Q: The target is a bacterial DUF386 domain-containing protein, with this sequence: MIIDRTDRIENYNGLVENFREAVEFALSLSDKPAGRYECGSLPAGEVFAMVQEGETKPREDGRIEAHRKYIDVQIMLDGGETVYYADIKDLKEIEPYSEEKDAAFYAAGGQPARIEKGMFYVVLPHDGHMPCRELDGPGTYRKIVLKIKWN

The starting design is an 80-residue minibinder: SLSVFERLASLALEAFSDDARLVEALRKKAEEIRARQAAGDPEVESDEGAVEELEGFLYSAGYDGYVPIIDKLIALAKSQ

A model of the two together, with the target as the first chain:
Amino acid sequence: MIIDRTDRIENYNGLVENFREAVEFALSLSDKPAGRYECGSLPAGEVFAMVQEGETKPREDGRIEAHRKYIDVQIMLDGGETVYYADIKDLKEIEPYSEEKDAAFYAAGGQPARIEKGMFYVVLPHDGHMPCRELDGPGTYRKIVLKIKWN
Amino acid sequence: SLSVFERLASLALEAFSDDARLVEALRKKAEEIRARQAAGDPEVESDEGAVEELEGFLYSAGYDGYVPIIDKLIALAKSQ
């Protein structure tokens, strides 16, 4: 799992193919309504993003998730969240991987990381993550969830 | 004949029936939109506005693994 400030995100352009273009696309969505957006400069299904707005939830209400087809680059635009993470090898699966969802689910847990405005994080397929948890009690967030096809 | 908004809400409730927390949040959001329509809120007065509000909610409230399912439900609701 990578956690850094958004103003240093270009240092990670070598992480995966299309990272630079995908991030440029994602940041262009900063003022867009909540919804889903396709990166039209790349082949269909290679890169898409969501603009998300919501309320943080208690830790105990969450589930850890992991993906196989896409990696996440999550960019906090306003507010914040706690994301919990653990290597999926250390977790008990509660819902097996679904091709349709590109997700498997695990019981709540993991180690907390505070993600505030001006920060981003990257999760790879082995990074179990439980996003959108409370920072300092109830709060709100606005973030970009950028999906980049893995491999 | 149901509006696109009502078709999308119904399809989403059925598709995500195994996710009780999402279903609860979705029911509340759908009722909120209906109440705003009844009150004449210009953001959701039209069916198109109500649909846009519900789409933003679905992409925000669910897991990112739900995105392909949400895409299909939106397309289905709009095709009648």

How does it sit on the target?

A: Mainly through its third and fourth helices. Helix 3 brings Tyr59 and Ser60 against the target's strands, and the following loop supplies Tyr63. Helix 4 lays Val67 on the target's Phe48 and Met50, while its Asp64, Asp71 and Lys72 form salt bridges, as does Arg21 from helix 2. All structures and binding effects here come from calculation, not experiment. Each trial is compared with the parent, the best design so far.

Q: What happens on changing tyrosine 59 to serine?

A: Tyr59 rests against the target's Gly35, Arg36 and Met50, with a backbone hydrogen bond to Gln52. Predicted affinity falls sharply. The variant cannot be placed reliably on the target, probably because serine is too small to cover the surface under the ring.

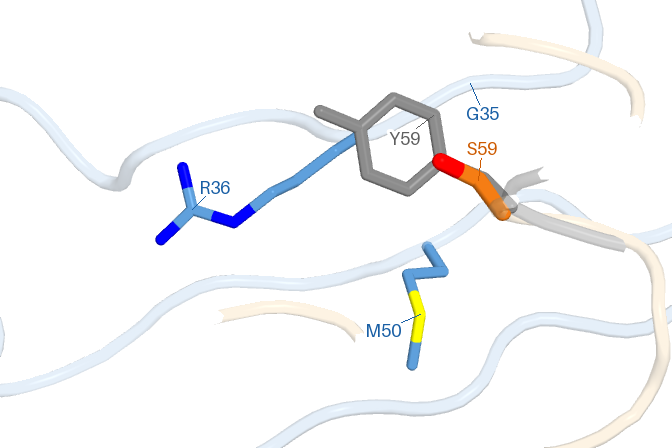
Tyrosine 59 to serine, with the old side chain in gray, the new one in orange, and the target's Gly35, Arg36 and Met50 in blue. Dashes in these pictures mark polar contacts in a single prediction; the text goes by what most predictions agree on, which may be fewer bonds.

Q: And aspartate 71 to asparagine?

A: Asp71 lies against the target's Arg36 and forms a salt bridge with it. The variant is predicted to bind far worse, and no dependable pose emerges. Asparagine is nearly the same size but neutral, which suggests that the charge is what matters.

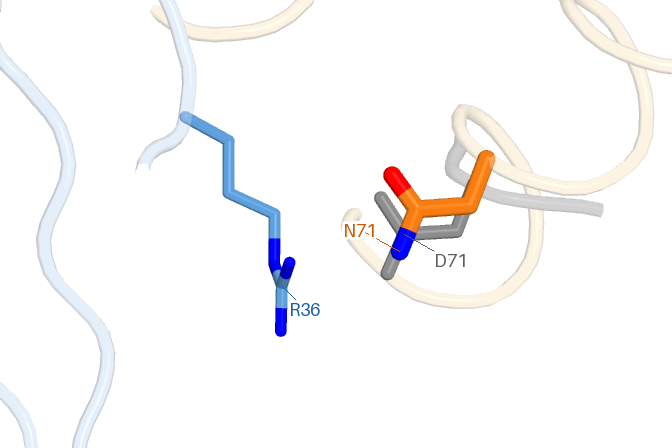
Aspartate 71 to asparagine, beside the target's Arg36.

Q: What about tyrosine 59 to tryptophan?

A: This again replaces the ring lying on the target's Gly35, Arg36 and Met50. It is predicted to diminish binding greatly. There is no trustworthy pose to inspect, but being aromatic seems insufficient: the larger ring may not fit.

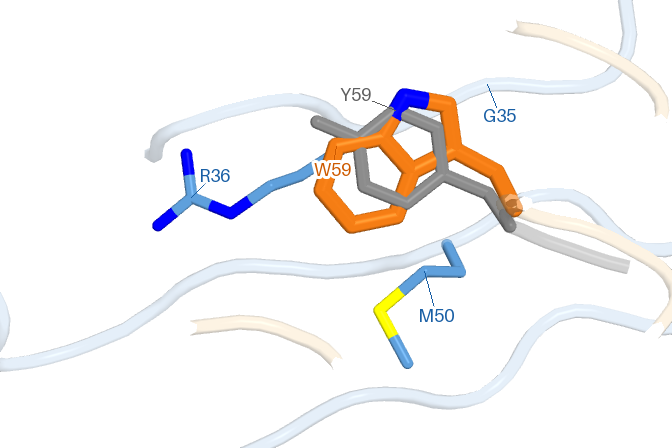
Tyrosine 59 to tryptophan, with the target's Gly35, Arg36 and Met50.

Q: How does tyrosine 59 to aspartate fare, given that the tyrosine touches the target's Arg36?

A: It is predicted to be very harmful, leaving the binder's placement uncertain. An acid could in principle pair with arginine, but that apparently cannot replace the packing. Together, the substitutions here point to a need for tyrosine's size and shape.

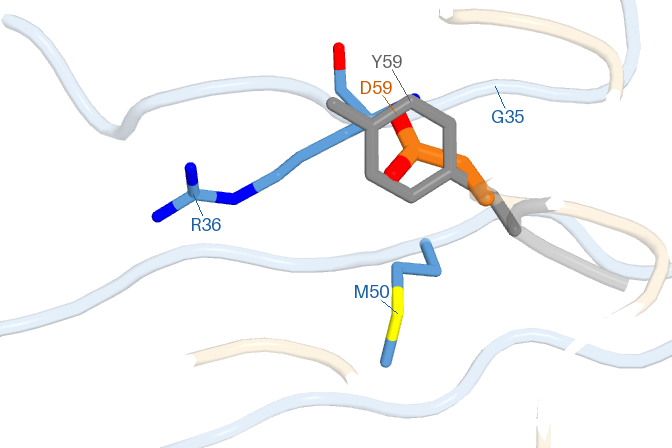
Tyrosine 59 to aspartate, near the target's Gly35, Arg36 and Met50.

Q: What does lysine 72 to isoleucine do?

A: Lys72 makes a salt bridge with the target's Glu100. The variant is predicted to bind worse. Ile72 finds no lasting contact, and the binder's Tyr66 loses its hydrogen bond to the target's Arg63. A new backbone-to-backbone hydrogen bond joins the binder's Gly65 to the target's Lys101, but seemingly fails to make up for the lost charge pair.

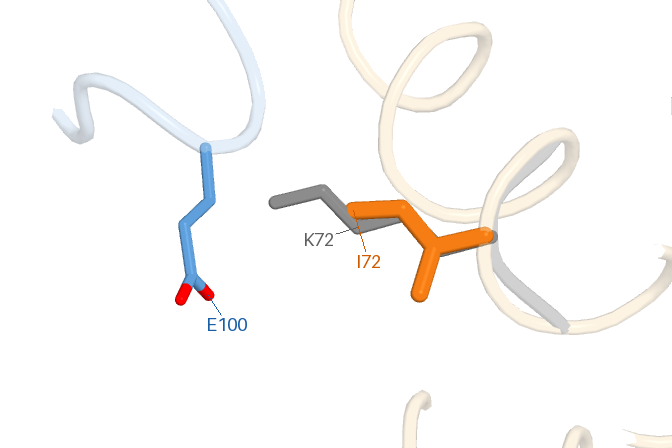
Lysine 72 to isoleucine, beside the target's Glu100.

Q: Suppose aspartate 64 goes to arginine and valine 67 to alanine?

A: Asp64 touches the target's His67 and pairs with its Lys147, though close to its acidic Glu65 and Asp72. Val67 covers the target's Phe48 and Met50. Predicted affinity drops steeply, with no reliable pose. Arginine may crowd the site or repel the lysine, and alanine offers less hydrophobic surface, but their effects cannot be separated.

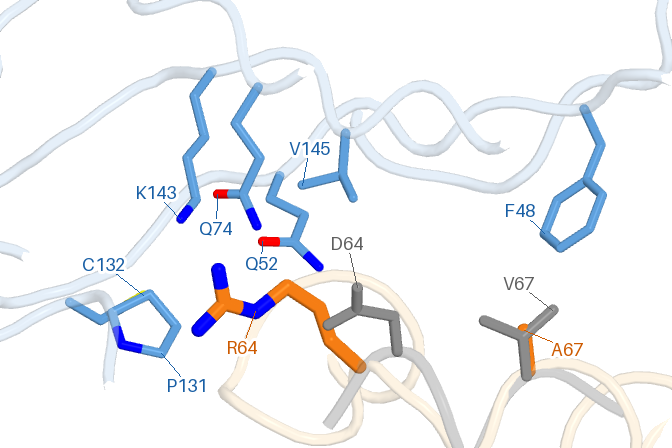
Aspartate 64 to arginine and valine 67 to alanine, overlaid on the parent's pose, with target residues including Phe48, Gln74 and Val145.

Q: What about leucine 76 to glutamate?

A: Leu76, on helix 4, has no consistent contact with the target. The mutation is predicted to be helpful and is carried forward. Glu76 makes no such contact either. Meanwhile, the binder's Tyr63 loses a hydrogen bond to the target's Arg63, and the binder's Tyr66 comes away from the target's Lys101. The contacts do not explain the gain.

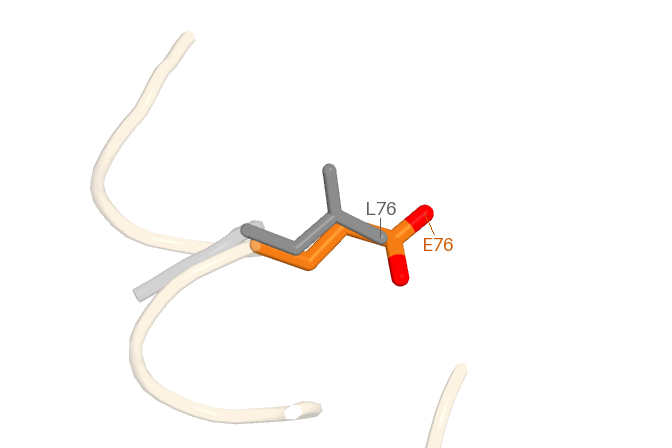
Leucine 76 to glutamate, with no target residue near enough to show.

Q: And proline 68 to phenylalanine?

A: In this parent, Pro68 on helix 4 sits against the target's Glu100 and Lys101. Predicted affinity rises, and this variant becomes the parent. Phe68 reaches the target's Phe48, Tyr70, Lys101 and Asp102. Its ring probably helps by burying an aromatic patch that proline is too short to reach.

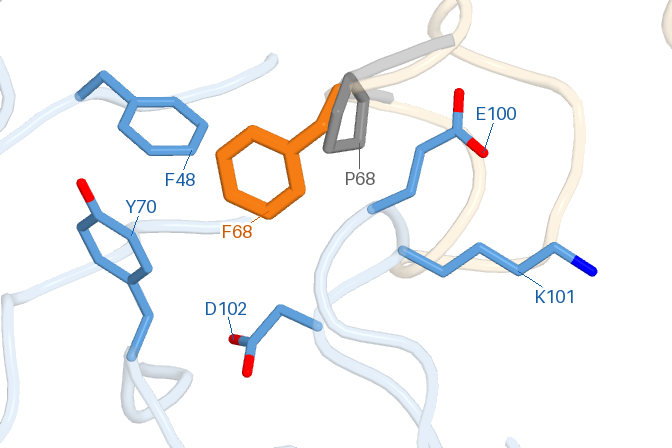
Proline 68 to phenylalanine, among the target's Phe48, Tyr70, Glu100, Lys101 and Asp102.

Q: What comes of alanine 61 to aspartate?

A: Ala61, on helix 3, makes no regular target contact. The variant is predicted to bind much worse. The new aspartate touches the target's Cys132, and the binder's Tyr66 returns to the target's Lys101. However, the binder's Arg21 loses its packing and salt bridge with the target's Asp61, and the binder's Ser60 leaves the target's Gln52. The added bulk and charge may unsettle this side of the interface.

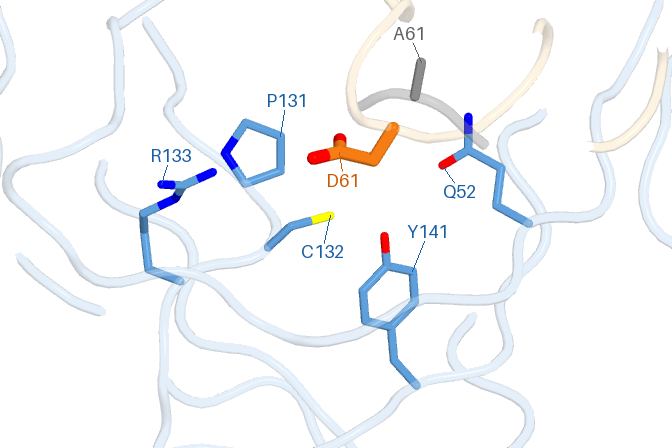
Alanine 61 to aspartate, near target residues including Gln52, Cys132 and Tyr141.

Q: How about tyrosine 63 to histidine together with isoleucine 74 to valine?

A: Tyr63 leans on the target's Arg63, Glu65 and Phe105, while Ile74 on helix 4 has no stable target contact. The pair is predicted to boost binding, and both mutations join the parent. His63 keeps only the contact with the target's Phe105, and Val74 stays off the interface. A smaller ring might sit more comfortably in the loop, but neither mutation can be credited alone.

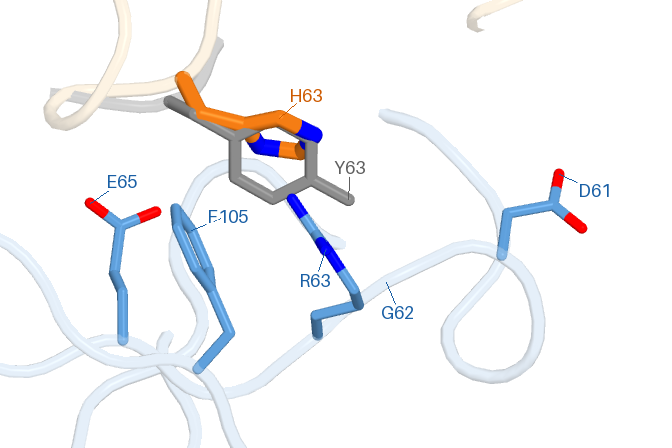
Tyrosine 63 to histidine, with target residues including Arg63, Glu65 and Phe105.

Q: What happens with aspartate 64 to isoleucine plus isoleucine 69 to lysine?

A: Asp64 now touches the target's His67 and Lys147, keeps its salt bridge, and makes a backbone hydrogen bond to the target's Glu65. Ile69 rests on the target's Glu100 and Lys101. The combination is predicted to be strongly harmful. Ile64 fits against the target's His67, Val145 and Lys147 without those polar bonds, and Lys69 holds no contact. Either the missing salt bridge or the lost packing at 69 could be responsible.

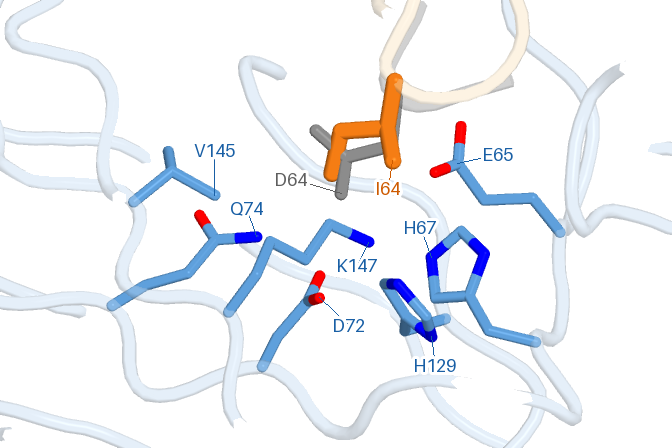
Aspartate 64 to isoleucine, amid target residues including His67, Val145 and Lys147.

Q: And phenylalanine 68 to aspartate?

A: Phe68 nestles among the target's Phe48, Tyr70, Lys101 and Asp102. Predicted affinity falls a long way. Asp68 only grazes the target's Glu100. The binder's His63 gains a hydrogen bond to the target's Glu65, but the binder's Asp64 parts from the target's His67. A short acid likely leaves the aromatic patch uncovered while bringing negative charge near the target's own acids.

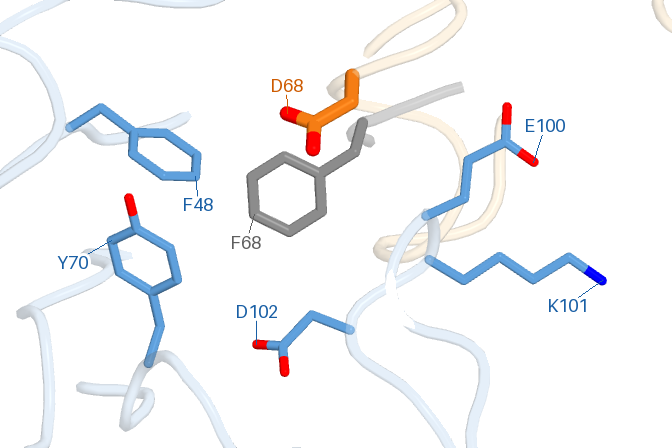
Phenylalanine 68 to aspartate, with the target's Phe48, Tyr70, Glu100, Lys101 and Asp102.

Q: What of arginine 21 to lysine with serine 60 to glutamine?

A: Arg21 lies against the target's Asp61 in a salt bridge. Ser60 touches the target's Gln52 and hydrogen-bonds to the backbone of its Glu53. These mutations are predicted to diminish binding severely. Lys21 merely brushes the aspartate, while Gln60 keeps the hydrogen bond and shifts its packing to the target's Ala34 and Glu53. The lost salt bridge is a plausible cause, though the longer glutamine may contribute.

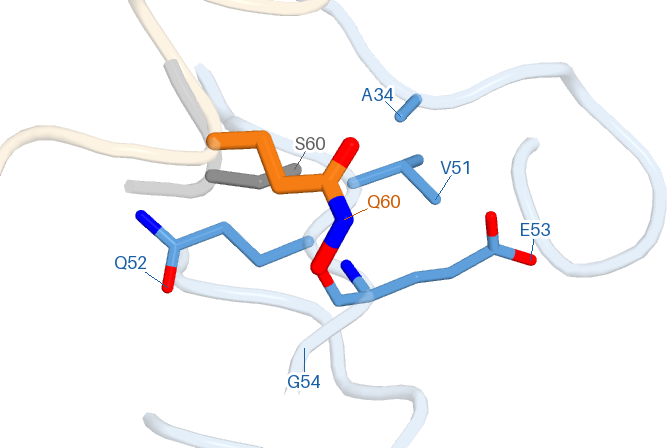
Serine 60 to glutamine, beside target residues including Ala34, Gln52 and Glu53.

Q: How does tyrosine 66 to aspartate turn out?

A: In the current parent, Tyr66 on helix 4 has no persistent target contact. The mutation is predicted to be harmless, with binding about the same, and the parent stays. Asp66 does not engage the target either, which probably explains the tolerance.

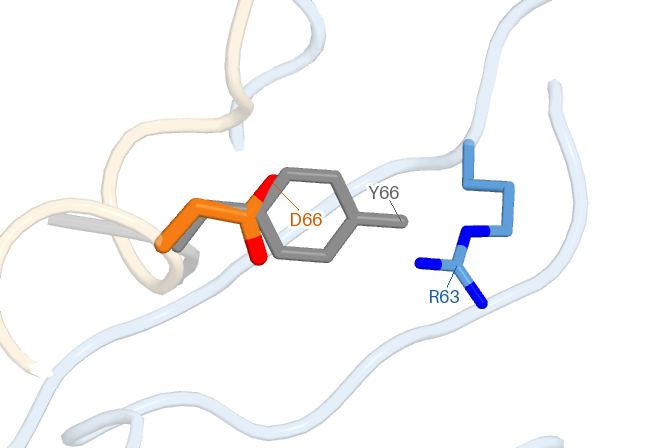
Tyrosine 66 to aspartate, near the target's Arg63.

Q: What about isoleucine 69 to tryptophan?

A: Ile69 lies across the target's Glu100 and Lys101. The variant is predicted to bind worse. Trp69 touches only the lysine, although the binder's Asp64 gains a hydrogen bond to the target's Gln74. The broad ring may match this surface less well than compact isoleucine.

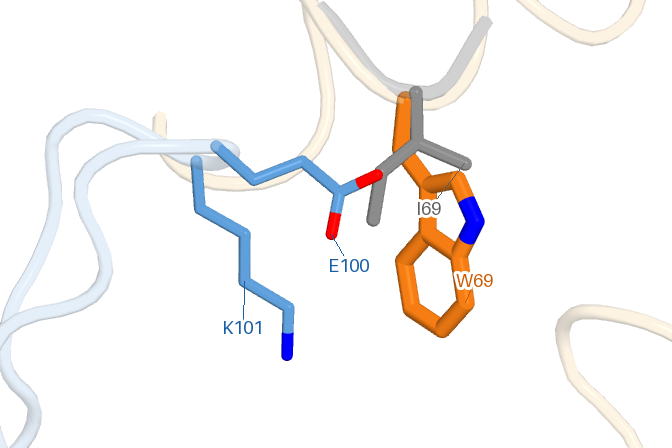
Isoleucine 69 to tryptophan, with the target's Glu100 and Lys101.

Q: And glutamate 55 to methionine?

A: Glu55, on helix 3, has no sustained contact with the target. Predicted affinity falls. Met55 has none either, so the contacts offer no explanation.

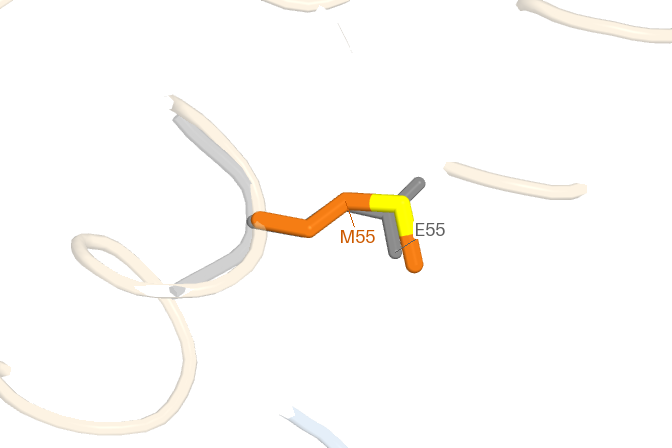
Glutamate 55 to methionine, with no target residue within drawing range.

Q: What does phenylalanine 68 to proline do alongside lysine 72 to arginine?

A: Phe68 contacts the target's Phe48, Tyr70, Lys101 and Asp102, and Lys72 pairs with the target's Glu100. The change is predicted to be harmful. Arg72 preserves the salt bridge, but Pro68 only skims that glutamate, and the binder's Ile69 loses the target's Lys101. Removing the ring is the likelier cause, since phenylalanine outperforms proline in the earlier single mutation.

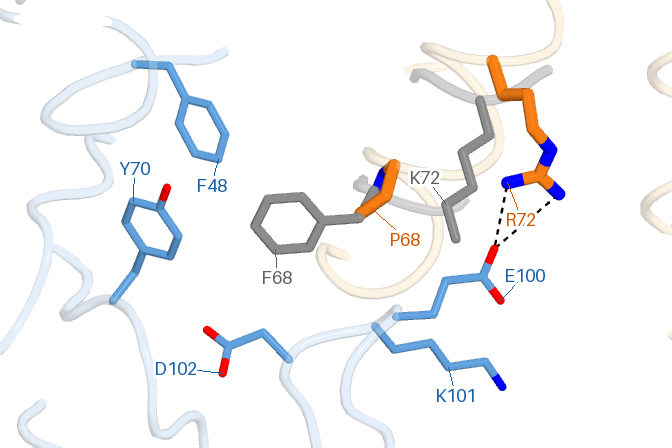
Phenylalanine 68 to proline and lysine 72 to arginine, with target residues including Phe48, Tyr70 and Glu100.

Q: Which design comes out best overall?

A: The one combining leucine 76 to glutamate, proline 68 to phenylalanine, tyrosine 63 to histidine and isoleucine 74 to valine. It is predicted to bind far better than the starting design, with a confidently modelled interface.

Its sequence is: SLSVFERLASLALEAFSDDARLVEALRKKAEEIRARQAAGDPEVESDEGAVEELEGFLYSAGHDGYVFIIDKLVAEAKSQ

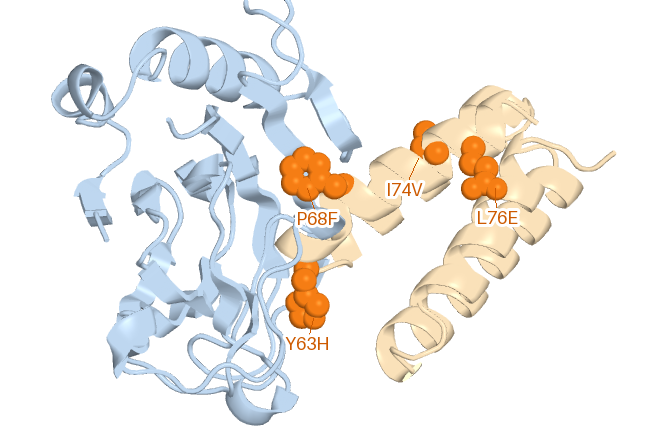
The final complex, with the target in pale blue, the binder in pale orange, and side chains that differ from the start as orange spheres.

Q: What does this target want from a binder?

A: The predictions favor well-fitted aromatic rings: tyrosine at 59 against the target's Gly35, Arg36 and Met50, and phenylalanine at 68 against its Phe48 and Tyr70. They also favor complementary charges, with an acid at 71 for the target's Arg36 and a base at 72 for its Glu100. Compact, hydrophobic isoleucine suits 69.

Paired mutations give less certain support for keeping Arg21 opposite the target's Asp61, Asp64 opposite its Lys147, Val67 on its Met50, small polar Ser60 by its Glu53, and His63 on its Phe105.

The predictions argue against serine, aspartate or tryptophan at 59, aspartate at 61 or 68, a bulky ring at 69, and broken salt bridges. Positions without direct contact still deserve care: 66 tolerates aspartate, while glutamate is favored at 55 and 76 for reasons the contacts do not reveal.